# Designing a minibinder for NEQ009

The target is NEQ009: MKEIEQVIEEFNRLHKANCKLLEIKDDTIIVLFSGHICFTCGTYDYFEDLAVLLSEKLNKQYGVEKYEQLNGDYIVYYKPKEKIKQTKRDIKVIFFQI

The starting binder is: GGLDEERLDEALREFVEADEDSVLIIIINPPSERLARRIQRLVARLLRRLAREEMARRKGKRRFTLRLRDRRYRYRGLVRIRFRIEKVLQ

Predicted starting complex, target first:
């Protein structure tokens, strides 16, 4: 729980966002996205960015299972990648060091 | 040190050559804005070349499109570039 809240706080600092942990239910992390990042062409990219930060912190691949729009906000559901039913597109993340 | 361009080329090639709709996200953390911009140009050039090569191999049937979006931001004293590359088969 503290690790997840720490990741969300870092995400908020990096992107000047106001995301909030709503609930952890079983293996699902549920996050409220609100504010300016919900009104851009790259809103979905922000969902994926948080998945990347969660994966880095928790040392386990997380992905966006689904999201729901709610009056300009979004509720986003993150799960371990192996527990997400294959959607129409596979997403792979690779890190390169310099 | 420095960017492993061979590994980058291999990852991009594998992605471009795969016969499926997919998304590749690449995260790189260069130490400066100048190097970050060079890397952005490099990735764009590599993708363009790899796409041309793969399209030529397909001989015009089952075409695809690539869409590259990249963002740069400060991250823990470095510059993080996030590339998002989307491939859609027709």

Every structure and binding outcome here comes from computation rather than experiment.

## G2W, L3Y, I25E and I26V

Binder G2 skims target Q97 and I98, while L3 and I26 rest on target F96. Binder I25 lies against target E48, I91 and V93 and pairs its backbone with K92 and I94. Is any binding penalty predicted from these swaps?

Yes, a large one, and no reliable pose emerges. I25E is a plausible culprit, since it puts a negative charge beside hydrophobic residues and the acidic target E48, but the other swaps may contribute.

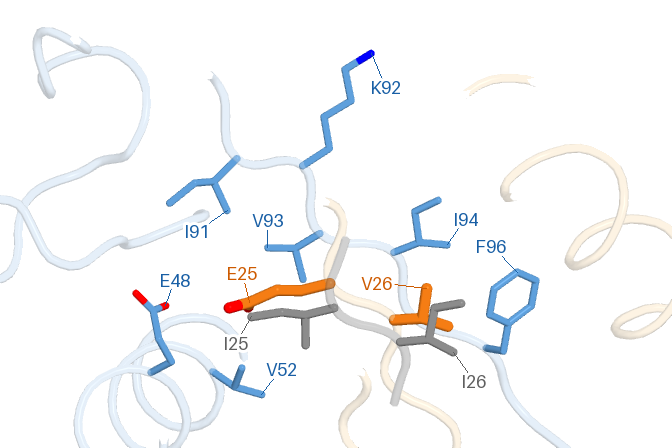
I25E and I26V near target E48, I91, V93 and F96, with old side chains gray, new ones orange and target residues blue. Here and below, any dashes link polar atoms that lie close in one sampled model; the text counts only contacts that most of the models share.

## L8F and E86L

Binder L8 touches target F96, and binder E86 forms a salt bridge with target R89. How do the swaps alter predicted recognition?

It worsens sharply, leaving the binder's placement uncertain. Leucine cannot form the salt bridge, and a rigid phenylalanine may crowd target F96.

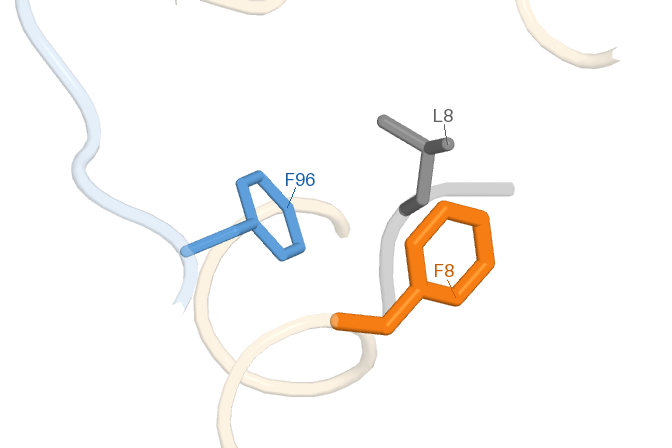
L8F overlaid on the parent's pose, with target F96.

## N29D and I39T

Binder N29 grazes target F96 and I98, and binder I39 only brushes I98. Do these swaps help or harm predicted binding?

They harm it badly, and the complex cannot be modelled with confidence. Such faint contacts explain little, though threonine could weaken the binder's second helix.

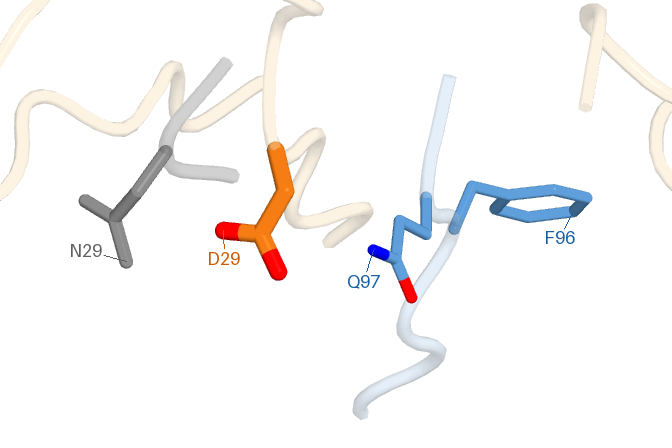
N29D with target F96 and Q97.

## S22A and R80Y

Binder S22 sits at the fringe of target R89 and D90, while binder R80 pairs with target E56. Is this variant expected to bind worse than the parent sequence?

Yes, and its pose is uncertain. Tyrosine has no positive charge to offer target E56, which may account for the decline.

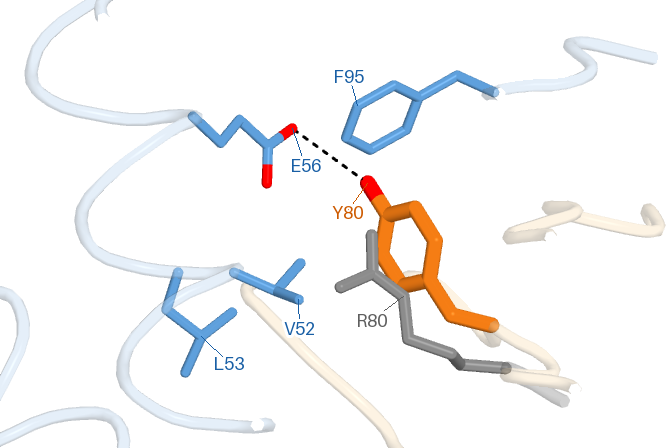
R80Y with target V52, L53, E56 and F95.

## I27V and E86D

Binder I27 touches target F95 and makes backbone hydrogen bonds with I94 and F96. Binder E86 pairs with target R89. Does shortening both carry a predicted binding penalty?

No, it brings a bonus, and this variant becomes the parent sequence. Both new residues keep those interactions, probably because valine still suits a strand and aspartate retains the charge. Binder R82 gains a hydrogen bond to the backbone of target D45, while binder R84 loses its salt bridge to D45. An unfavorable approach between binder E20 and target D90 also disappears. Neither swap can be credited alone.

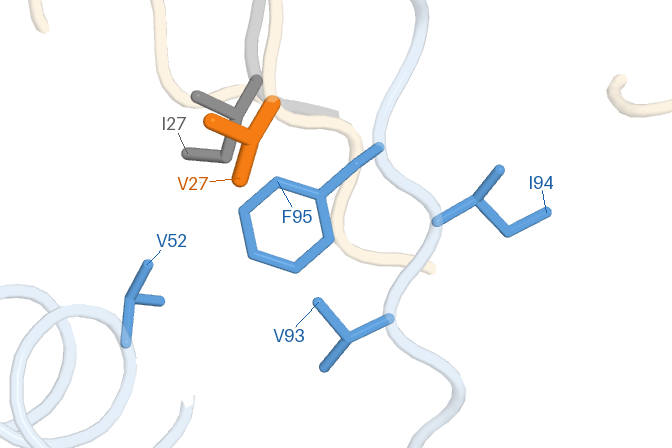
I27V with target V52, V93, I94 and F95.

## G2V and R76K

Binder G2 lies loosely by target Q97 and I98, and binder R76 makes a salt bridge with target E10. What happens to modelled recognition?

It worsens. Binder V2 adds no firm contact, and K76 hardly reaches target E10. Lysine keeps the charge, but the pairing may need arginine's longer reach and broader tip.

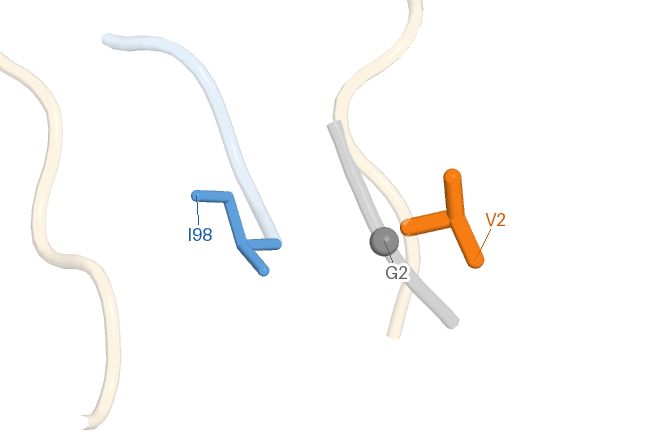
G2V with target I98.

## L24F and V88L

Binder L24 nestles against target K92 and I94, and binder V88 is marginally in touch with target R89. Are larger side chains here predicted to help or harm binding?

They harm it greatly, and no dependable pose is found. The extra bulk may disturb the paired strands or the binder's own fold.

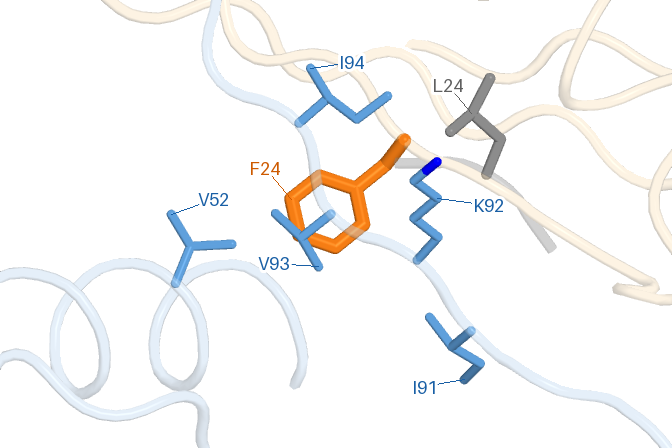
L24F overlaid on the parent's pose, with target K92, V93 and I94.

## G2R, I28N, Y73M and Y75N

Binder G2 is peripheral, but I28 covers target F96 and I98. Binder Y73 meets target H15, and binder Y75 contacts target L14 and L53 and hydrogen-bonds to E56. Is predicted binding worse than the parent's?

Yes, far worse, with no trustworthy placement. The asparagines remove nonpolar surface from separate patches, a likely cost, although the swaps' effects cannot be separated.

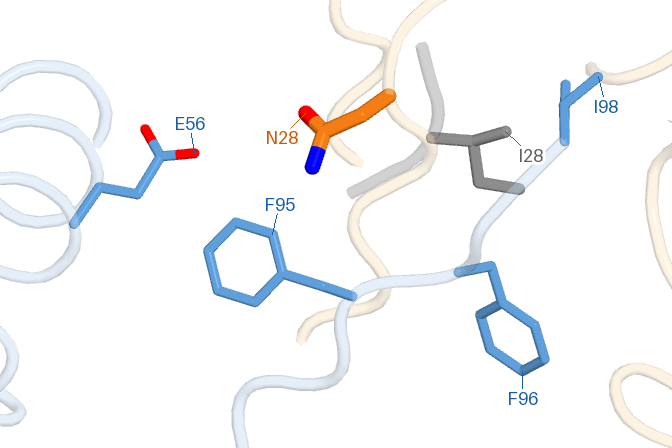
I28N overlaid on the parent's pose, with target F95, F96 and I98.

## G2I and A11Y

Binder G2 just reaches target Q97 and I98, as binder A11 does target I94 and F96. Is there a predicted binding penalty for enlarging them?

Yes, a heavy one, and the pose becomes unreliable. A light contact need not mean spare room, and tyrosine may be too big at position 11.

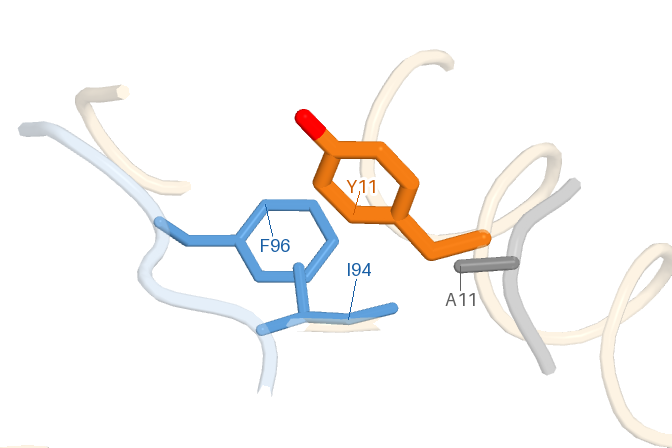
A11Y overlaid on the parent's pose, with target I94 and F96.

## A11P and D21N

Binder A11 sits in the first helix near target I94 and F96, and binder D21 leans on target R89. How does predicted recognition respond?

It deteriorates severely, without a credible pose. Proline tends to break helices, and asparagine gives up a negative charge near target R89, so either could be responsible.

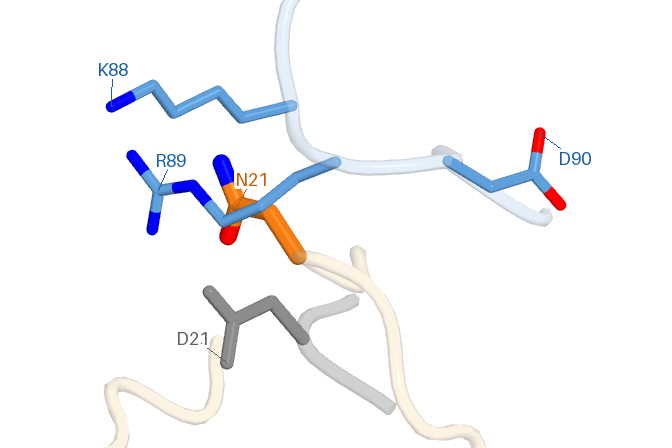
D21N overlaid on the parent's pose, with target K88, R89 and D90.

## R74E and R80K

Binder R74 glances off target L14, while binder R80 bridges to target E56. Put plainly, do the swaps help or harm modelled binding?

They do great harm, and the binder's position is left unresolved. Lysine may pair less well with target E56, and R74E adds negative charge near an already acidic surface.

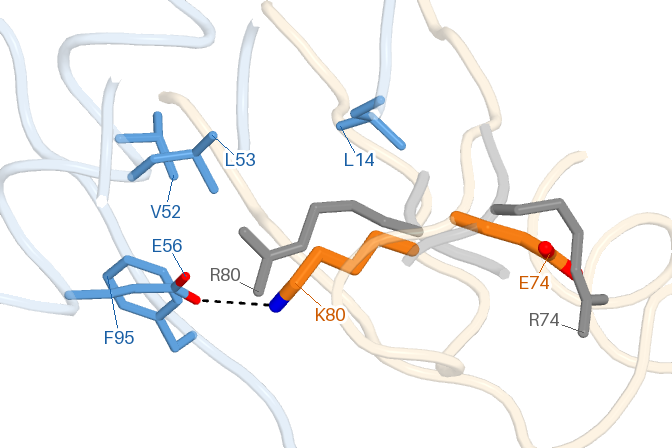
R80K and R74E with target L14, L53 and E56.

## I28A, Y73K, R76Y and R80P

Binder I28 contacts target F96 and I98, and binder Y73 contacts target H15. Binder R76 and R80 pair with target E10 and E56, respectively. Should we expect worse binding than the parent's?

Yes, much worse, and no convincing complex forms in the model. The swaps remove hydrophobic bulk and the charges needed for those salt bridges, and proline may also distort the third strand.

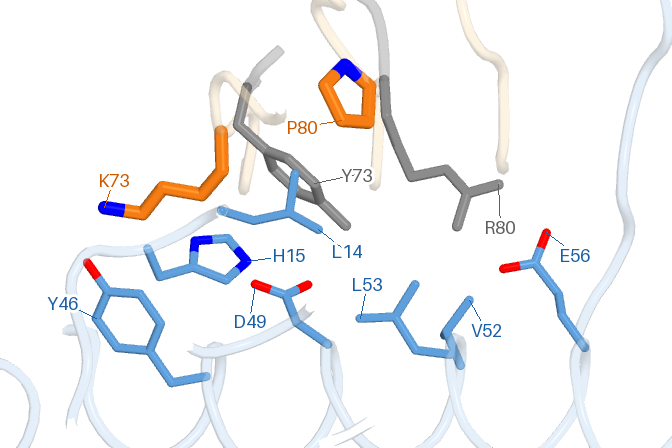
Y73K and R80P overlaid on the parent's pose, with target L14, H15, L53 and E56.

## L8M and R82K

Binder L8 rests on target F96. Binder R82 forms salt bridges with target D45, E48 and D49 and a hydrogen bond to the D45 backbone. Does predicted binding pay a penalty?

No, it gains, and both swaps enter the parent sequence. Binder M8 still touches target F96, while K82 lies along target E48 and D49 and keeps all but the D45 salt bridge. Binder I25 picks up contact with target E48, and binder Y73 with target L14. These flexible replacements may let the surfaces settle closer.

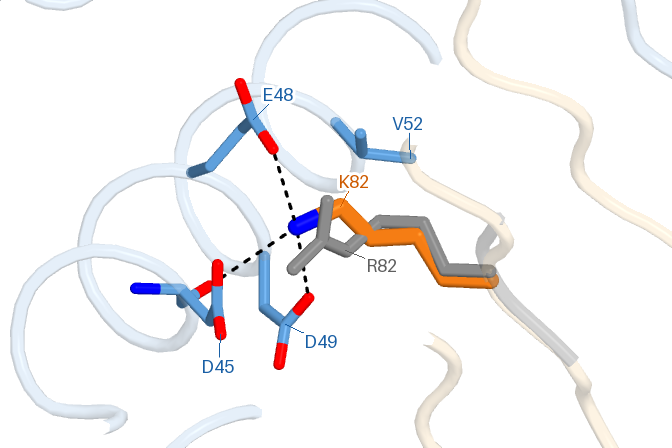
R82K with target D45, E48, D49 and V52.

## G2P, A11V, K82M and R84H

Binder G2 grazes target I98, and binder A11 grazes target I94 and F96. Binder K82 pairs with target E48 and D49, while binder R84 pairs with E48 but sits near the like-charged target R89. How does computed recognition change?

It improves, and all four swaps are carried forward. Binder M82 lies against target D49 and V52, and binder H84 hydrogen-bonds to target D45 and D49. Binder P2 has no steady contact, and V11 remains marginal. Binder R7 gains a hydrogen bond to the backbone of target Q97, although binder D21 and I26 lose contacts and E20 again nears target D90. Nonpolar contact, new hydrogen bonds and less repulsion from target R89 may together outweigh the lost salt bridges.

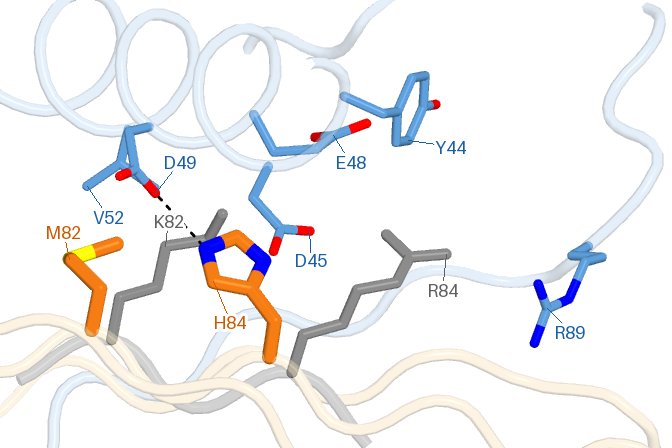
K82M and R84H with target D45, E48, D49, V52 and R89.

## I28F, N29D, R80A and D86E

Binder I28 sits on target F96 and I98, with N29 just brushing I98. Binder R80 pairs with target E56, and binder D86 touches target R89. Is this set expected to help or harm binding?

It harms it greatly, and the pose is in doubt. Alanine cannot pair with target E56, and phenylalanine may fit poorly at position 28. N29D has also appeared in another failed variant, though never alone.

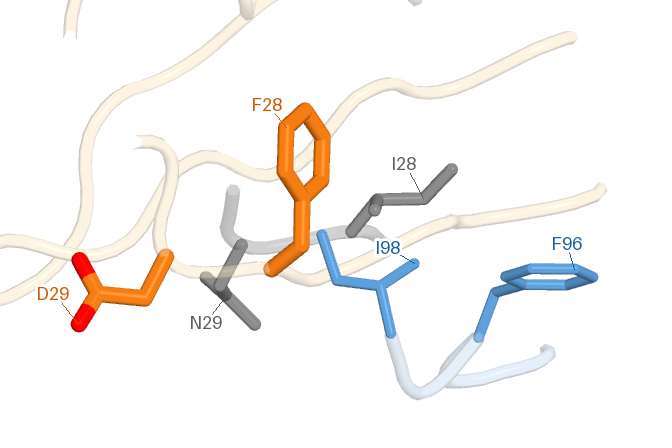
I28F and N29D overlaid on the parent's pose, with target F96 and I98.

## V27I and R76K

Binder V27 touches target V52 and F95 and pairs its backbone with I94 and F96. Binder R76 bridges to target E10. Is this variant a worse predicted binder than the parent sequence?

Yes, it is. Binder I27 keeps valine's contacts, whereas K76 again loses the salt bridge to target E10. That repeated loss points toward R76K, without clearing V27I.

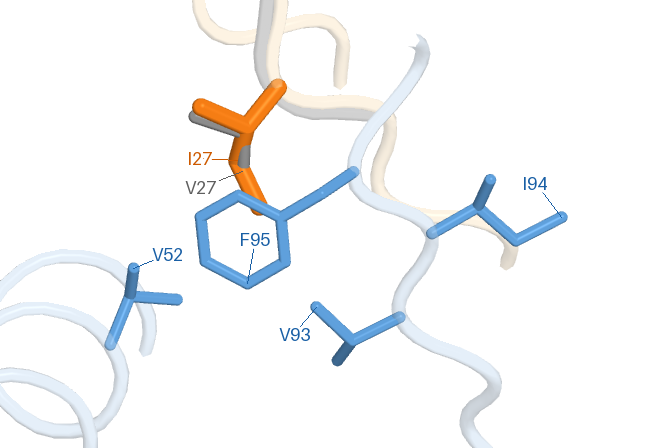
V27I with target V52, V93, I94 and F95.

## G1V, V23W, L35W and R71K

Binder G1 and L35 lightly touch target I98. Binder V23 contacts target I91 and pairs its backbone with D90 and K92, while binder R71 lies on target Y46 and bridges to D49. Is a binding penalty predicted?

Yes, a steep one, with no secure pose. The tryptophans may overfill their sites, and lysine may not reproduce arginine's contacts.

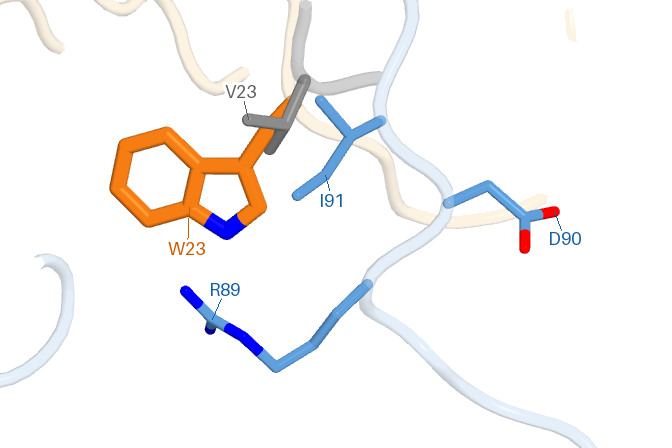
V23W with target R89, D90 and I91.

## D21L and R71Y

Binder D21 now only skirts target R89 and D90, and binder R71 engages target Y46 and D49. How do these swaps affect predicted recognition?

It worsens greatly, despite new contacts. Binder L21 meets target D90 and K92, and binder Y71 hydrogen-bonds to target D45. However, position 71 loses both Y46 and the D49 salt bridge, and binder V27 loses target V52. The gains apparently fail to compensate.

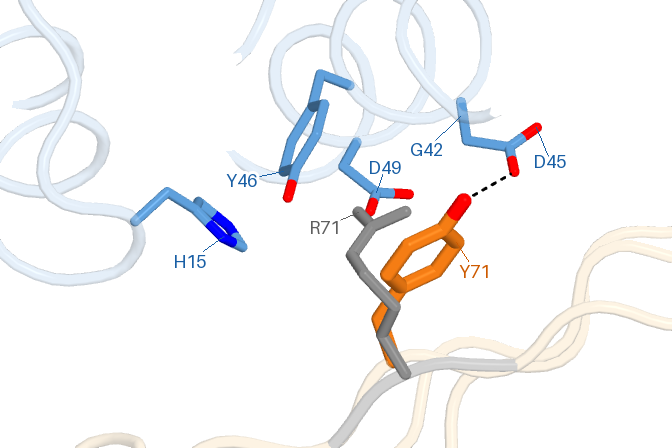
R71Y with target D45, Y46 and D49.

## What NEQ009 wants from a binder

The best design carries G2P, L8M, A11V, I27V, R82M, R84H and E86D. It has a confidently modelled interface and is predicted to bind far better than the start.

Its sequence is: GPLDEERMDEVLREFVEADEDSVLIIVINPPSERLARRIQRLVARLLRRLAREEMARRKGKRRFTLRLRDRRYRYRGLVRIMFHIDKVLQ

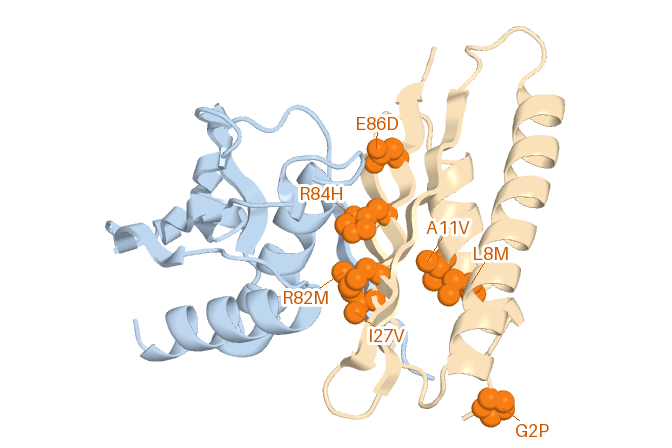
The final complex, with the target pale blue, the binder pale orange and side chains that differ from the start as orange spheres.

The predictions favor a binder strand whose V23, I25 and V27 pair backbones with the target stretch from D90 to F96. Moderate hydrophobic side chains suit this strand, including L24 against target I94 and I28 against target F96 and I98. Binder M8 also covers F96.

Along the target's helices, the favored designs keep binder R69, R71, R76 and R80 opposite target D45, D49, E10 and E56, respectively. Binder Y73 and Y75 cover target L14, H15 and L53. Positive charge is not needed everywhere: the best design uses methionine at 82 beside target V52 and histidine at 84 for hydrogen bonding, with an aspartate at 86 next to target R89.

The predictions argue against bulky aromatics or polar replacements in the pairing strand, tyrosine or proline at binder position 11, and replacing binder R71, R76 or R80, even with lysine. Because every variant combines swaps, each of these preferences remains an inference.